Researcher: Which surface does this 90-residue minibinder cover on its target, a purine-nucleoside phosphorylase from unclassified Deltaproteobacteria?

The target sequence is: MYNGPVIVSACLLGLRTRYDGSDACNTEAITLLEGRQAIPVCPEQLGGLPTPRPAAQIAQGDGIEVLAGAARVIDEFGQDVTVQFMKGAMDVLQIARLTGANEAFLKEKSPSCGVGSICRNSHCVNGIGVTAALLKREGLIIRGF

The starting binder is: MSLLSRRRQLFIYDIEVMNGDEVLMSFIFMLDEFNEKVLRKQVKKAYKKFKKKYGKKIKSIIVHVDASDGSEYKFEFKVKKGDKFEIKKL

A model of the two together, with the target as the first chain:
Amino acid sequence: MYNGPVIVSACLLGLRTRYDGSDACNTEAITLLEGRQAIPVCPEQLGGLPTPRPAAQIAQGDGIEVLAGAARVIDEFGQDVTVQFMKGAMDVLQIARLTGANEAFLKEKSPSCGVGSICRNSHCVNGIGVTAALLKREGLIIRGF
Amino acid sequence: MSLLSRRRQLFIYDIEVMNGDEVLMSFIFMLDEFNEKVLRKQVKKAYKKFKKKYGKKIKSIIVHVDASDGSEYKFEFKVKKGDKFEIKKL
């Protein structure tokens, strides 16, 4: 039943979960959530990363390659945070399974949550984030904001 | 048995190719199965992939596995003569 709970990138709801400690409050996402149960998540926090944290990017390809072991996620200080991104993606999926959510509203331009674009700072390319890729592969309907 | 154990489990493998305490190489990926056969297969793949570059420097291979139900496993594969492995659960 597609009227179940919705997984939502927490920053879209105004929570200060982005890497720099800011939010990405999005009124369109909030409006579309009227009458639905929103389950806020931050995959990077769930994977054990602090807030604030160094900005991270997928070194080559996108989240599909990361899940397959063909790409890594590297932060701006050169630290490899691939395990944390994967753990976060896996935790978001388990939250969806536990709650019955079949839909996710995800923050575009995020290396975790991007549905059609992923970025580092202001430089963006077409691609899908690690969490978005896993949720899509596992059959959730995903939508980028 | 948890509610999550009735659903398809996912497993993050983090495999480190080691020379003593030095990580020579690592790679990280997700699979939907975890058992001794799969574990040995992945260790052999990692060993063969990097043996040409590192040779006898490869003394062990450390595998961390994180399961979607929250379980964690850690193994050490010590390299023995004839490219065989002695496995120890950590």

Modeller: It covers a mostly helical surface with adjoining loops, using its own strands and loops. All structures and binding outcomes here come from computation, not measurement. Each round compares a variant with the parent sequence, meaning the best design so far.

Researcher: Suppose I28Y is introduced into the binder. What happens to its binding?

Modeller: It is predicted to weaken greatly, so the parent sequence stays. Ile28, on the binder's second strand, rests against the target's Arg72, Thr82, Val83 and Met86. With tyrosine, the binder cannot be placed reliably, which suggests that the site has too little room for an aromatic ring.

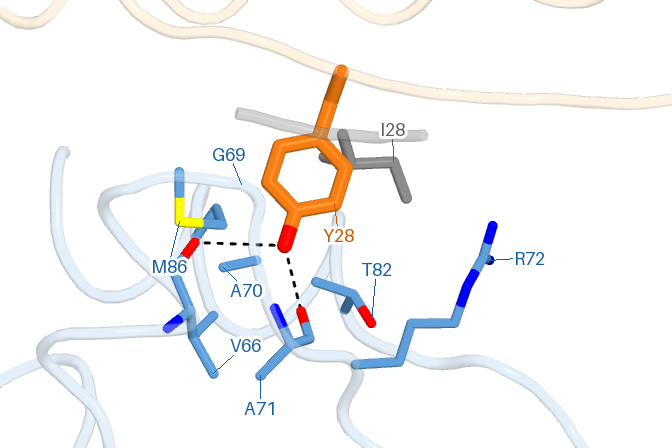
I28Y, with the old side chain gray, the new one orange, and target residues including Val66, Arg72, Thr82 and Met86 blue. Throughout, dashed lines are the polar contacts of just the one model drawn; only those that persist from model to model count as bonds in the text.

Researcher: The A67M variant and the parent sequence bind about equally. True or false?

Modeller: False; the variant is predicted to bind worse and is dropped. Ala67, on the binder's third strand, only grazes the target's Met90. Methionine leaves the binding arrangement uncertain, perhaps because its longer side chain does not fit.

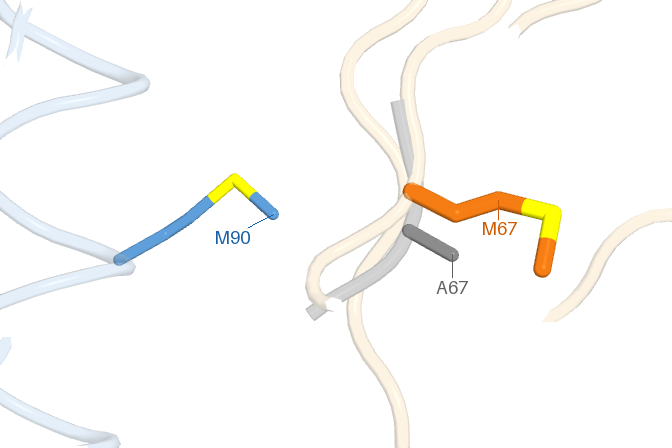
A67M beside the target's Met90.

Researcher: Does D66W weaken or strengthen the binder's grip?

Modeller: It weakens the predicted grip, so aspartate stays. Asp66, also on the binder's third strand, lies against the target's Lys87 and forms a salt bridge with it. Tryptophan yields no dependable model of the complex. It removes the negative charge and adds considerable bulk, and this round cannot separate those effects.

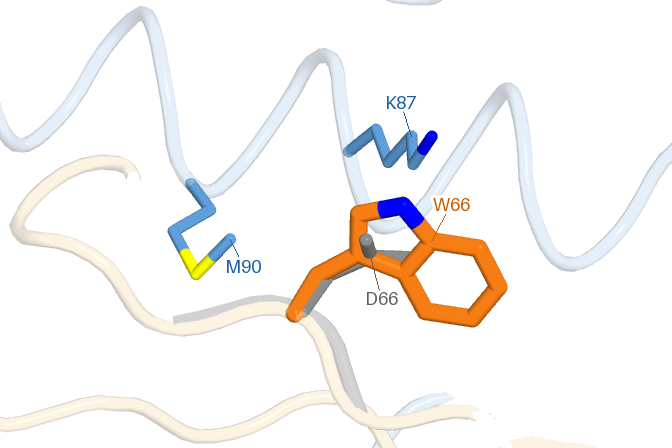
D66W laid onto the parent sequence's pose, with target residues Lys87 and Met90.

Researcher: If the binder carries L4Y, what happens to binding?

Modeller: Little change is predicted, and leucine stays. Leu4, in a binder loop, sits against the target's Leu98, which tyrosine only brushes. That hydrophobic contact may therefore contribute little here.

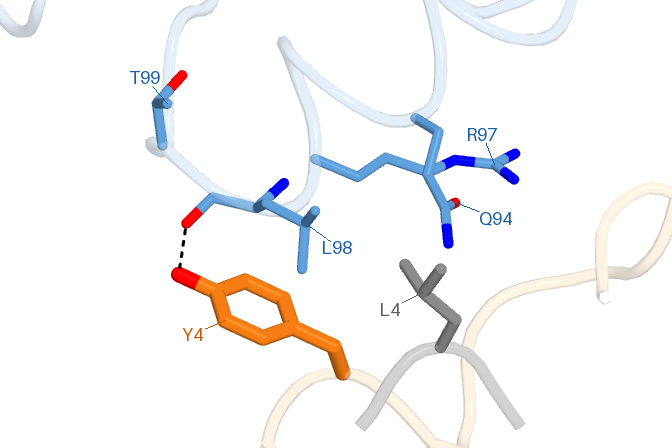
L4Y with target residues Gln94, Arg97, Leu98 and Thr99.

Researcher: True or false: R7F leaves binding about where it is?

Modeller: False; predicted binding is far better, and this becomes the parent sequence. In the binder's loop, Arg7 leans on the target's Arg97, whereas Phe7 covers both Arg97 and Leu98. The binder's Leu4 also gains contact with target Gln94. The ring probably suits the nonpolar surface formed by the leucine and the arginine's hydrocarbon stem, without bringing another positive charge to it.

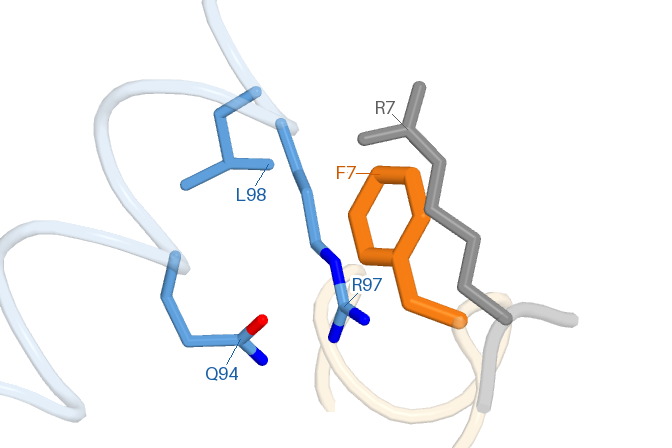
R7F with target residues Gln94, Arg97 and Leu98.

Researcher: Does R8F tighten or loosen the hold on the target?

Modeller: It loosens the modelled hold sharply and is not kept. The binder's loop residue Arg8 makes a salt bridge with target Glu138 and a backbone hydrogen bond to target Arg97, despite their like charges. Phenylalanine trades these for packing against the target's Leu93, Gln94 and Arg97, while binder Ser68 loses contact with Gln94. The new packing apparently cannot replace the polar links.

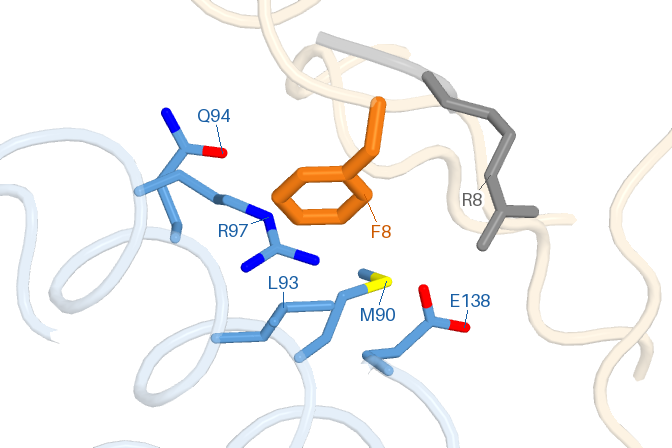
R8F with target residues Met90, Leu93, Gln94, Arg97 and Glu138.

Researcher: Suppose the mutation is A67G. How does binding respond?

Modeller: It is expected to weaken greatly, so alanine remains. The binder's Ala67 has only a glancing contact with target Met90, yet glycine leaves no trustworthy placement. That contact hardly explains the loss. Glycine's flexibility may destabilize the strand.

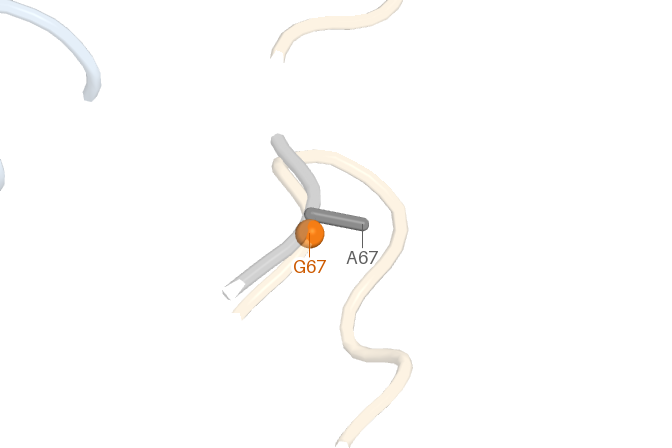
A67G, with no target residue close enough to be drawn.

Researcher: The I28A variant binds about as well as the parent sequence. True or false?

Modeller: False; it is predicted to bind better and is carried forward alongside R7F. Where isoleucine meets the target's Arg72, Thr82, Val83 and Met86, alanine meets only Met86. Binder Asp14 gains contact with Val83, while binder Ser26 gives up a hydrogen bond to Arg72. Taken with the tyrosine result, this suggests that a small side chain lets the strands settle more comfortably on the target.

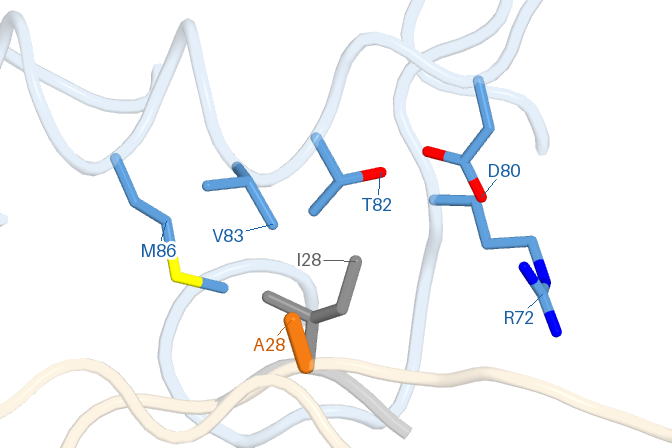
I28A with target residues Arg72, Asp80, Thr82, Val83 and Met86.

Researcher: Is the grip stronger or weaker with F7A?

Modeller: Weaker, by prediction, so the binder keeps Phe7. Its ring lies across the target's Arg97 and Leu98, whereas alanine scarcely reaches Gln94 and Arg97. Binder Arg8 also comes near the like charge of target Arg137. Since alanine is uncharged too, phenylalanine's advantage probably involves the surface it covers.

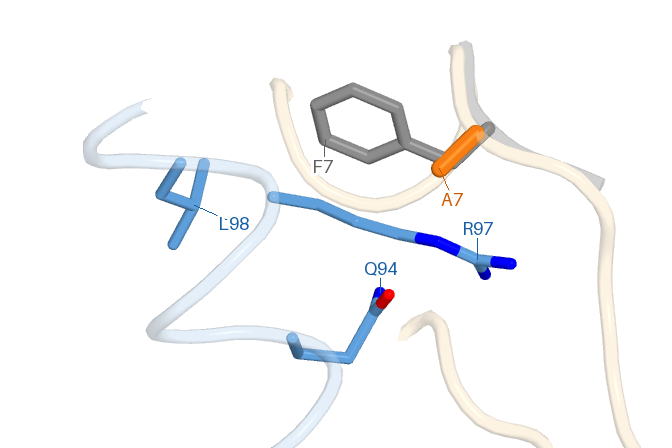
F7A with target residues Gln94, Arg97 and Leu98.

Researcher: What happens to binding if D66S is introduced?

Modeller: Hardly any change is predicted, and the parent sequence stands. Serine loses aspartate's salt bridge and only skims the target's Lys87 and Met90. However, binder Glu72 now pairs with Lys87, and binder Met30 reaches Met90, which may compensate. Aspartate thus seems replaceable, making bulk the likelier problem with tryptophan.

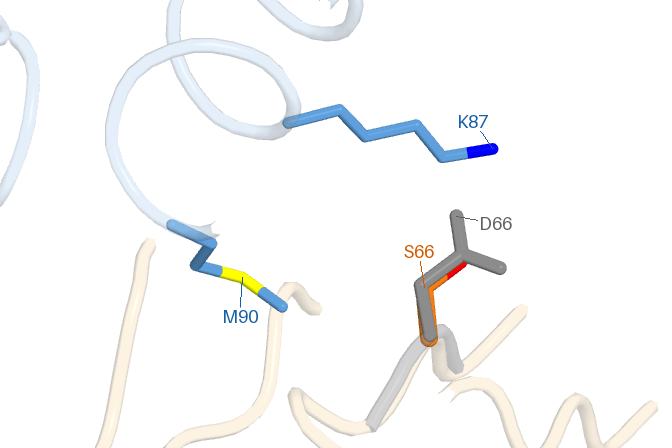
D66S with target residues Lys87 and Met90.

Researcher: True or false: V17I and the parent sequence bind about equally?

Modeller: True, according to the prediction, and valine stays. Neither side chain makes a lasting target contact from this position on the binder's first strand, so the extra carbon presumably has little to act on at the interface.

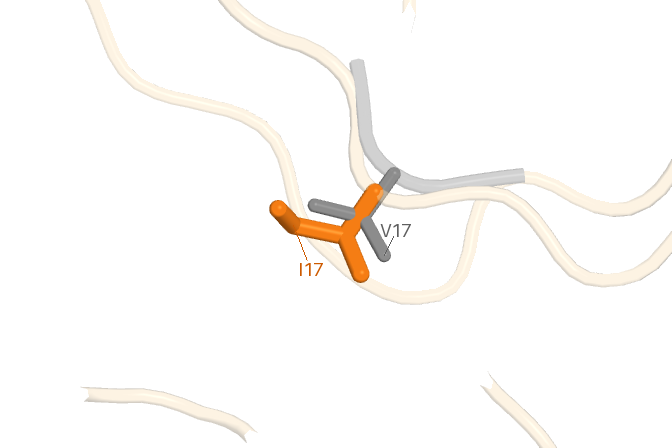
V17I, with no target residue near enough to be shown.

Researcher: Does the pair R8K/F29V weaken or strengthen the grip?

Modeller: Neither; the computed grip is essentially unchanged, and the pair is not adopted. Binder Lys8 retains the salt bridge to target Glu138 but loses both the backbone hydrogen bond and the like-charge approach to target Arg97. On the binder's second strand, Phe29 lightly brushes the target's Leu67, Ala68, Gly69 and Met86, while Val29 nestles against Ala68 and Gly69. The mutations could each be neutral or could offset each other.

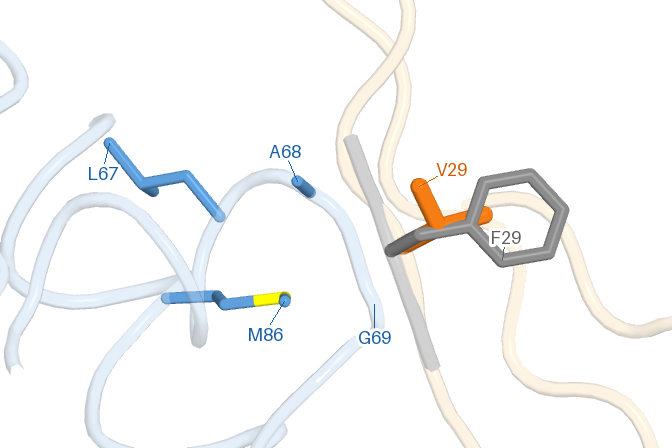
F29V from the R8K/F29V pair, with target residues Leu67, Ala68, Gly69 and Met86.

Researcher: Suppose the binder receives M25D/F29V. What happens then?

Modeller: Predicted binding improves, and both mutations join the parent sequence. On the binder's second strand, Met25 hardly reaches target Arg72, whereas the negatively charged Asp25 forms a salt bridge with it. Val29, a residue well suited to strands, again replaces phenylalanine's light contacts with packing against the target's Ala68 and Gly69. The previous round hints that the charge pair matters, but neither mutation appears alone, so the gain belongs to them jointly.

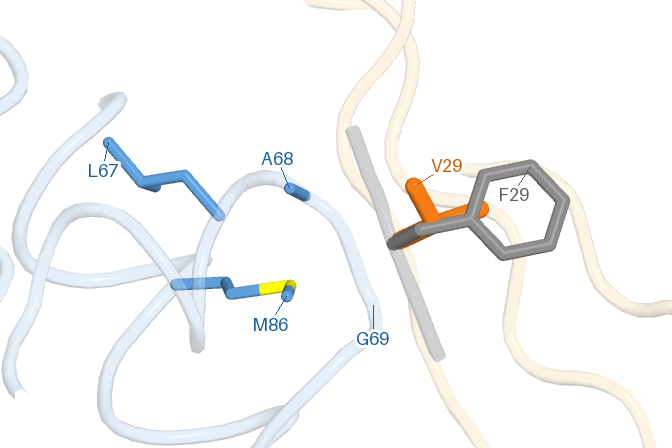
F29V from the M25D/F29V pair, with target residues Leu67, Ala68, Gly69 and Met86.

Researcher: M30L makes little difference to binding. True or false?

Modeller: True; modelled binding is about equal, and methionine is retained. At this position on the binder's second strand, both residues form a backbone-to-backbone hydrogen bond with target Leu67 and pack against Leu67 and target Leu134. Leucine lacks methionine's contact with target Met86, but apparently preserves enough of the hydrophobic fit.

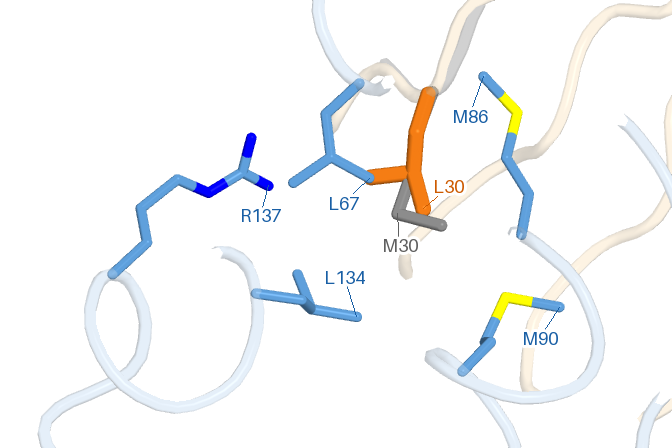
M30L with target residues Leu67, Met86, Met90, Leu134 and Arg137.

Researcher: Does R8K alone strengthen or weaken the hold?

Modeller: Neither; the predicted hold is much the same, so arginine stays. This time binder Lys8 keeps the backbone hydrogen bond to target Arg97, without the close like charge, but loses the salt bridge to target Glu138. Each lysine variant keeps one or the other polar link, while phenylalanine keeps neither, which may explain their different outcomes.

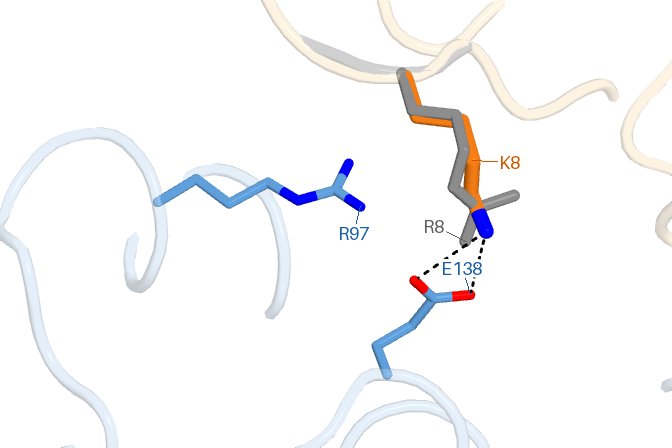
R8K with target residues Arg97 and Glu138.

Researcher: If S68R is introduced, what becomes of binding?

Modeller: It is predicted to become far weaker, and the mutation is dropped. Ser68, in a binder loop, fits against the target's Met90 and Gln94, with a backbone hydrogen bond to Gln94. Arginine instead contacts target Met90 and Leu93 and brings its charge near target Arg97. Binder Arg8 also loses its hydrogen bond to Arg97 and now lies near target Arg137. Crowding and charge repulsion plausibly disturb both loops.

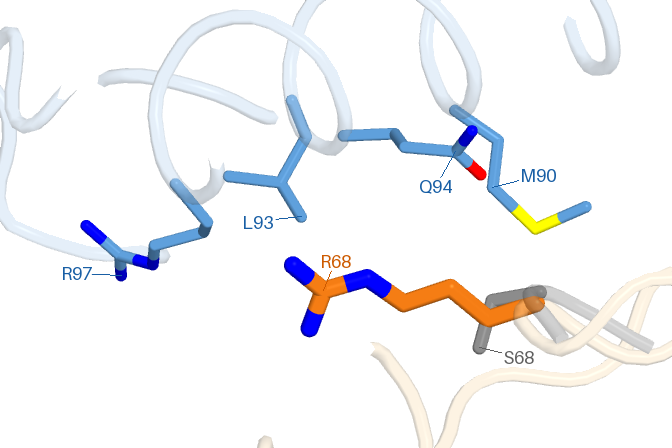
S68R with target residues Met90, Leu93, Gln94 and Arg97.

Researcher: Which design ranks best overall?

Modeller: The one carrying R7F/M25D/I28A/F29V. It is predicted to bind far better than the starting binder, and its interface is modelled with confidence.

Its sequence is: MSLLSRFRQLFIYDIEVMNGDEVLDSFAVMLDEFNEKVLRKQVKKAYKKFKKKYGKKIKSIIVHVDASDGSEYKFEFKVKKGDKFEIKKL

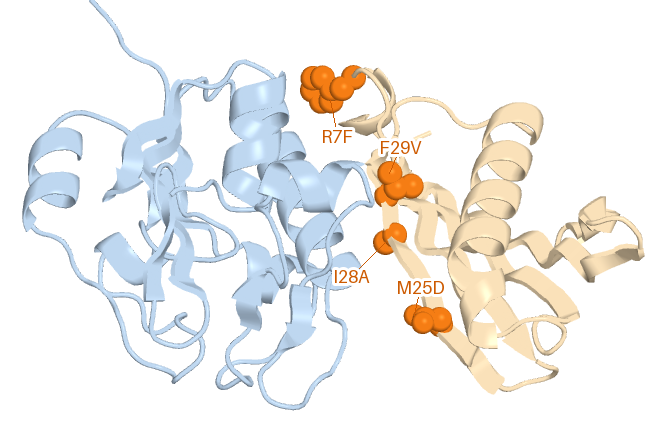
The whole final complex, with the target pale blue, the binder pale orange, and the side chains changed by R7F/M25D/I28A/F29V as orange spheres.

Researcher: What does this target want from a binder?

Modeller: The predictions favor nonpolar side chains sized to their sites. That means phenylalanine at binder position 7 over the target's Arg97 and Leu98, a small alanine at 28 against target Met86, and methionine or leucine at 30 against target Leu67 and Leu134. Binder Ile12 also sits on the target's Met86, Lys87 and Met90, though no mutation tests it.

Around that packing, they favor complementary polar groups. Arginine or lysine suits binder position 8, near target Arg97 and Glu138. Aspartate at 25, facing target Arg72, is favored together with valine at 29. Serine suits position 68, beside target Gln94, and either aspartate or serine serves at 66, beside target Lys87.

They disfavor large aromatic rings at binder positions 8, 28 and 66, arginine or alanine at 7, methionine or glycine in place of alanine at 67, and a long, positively charged side chain at 68, close to the target's Arg97.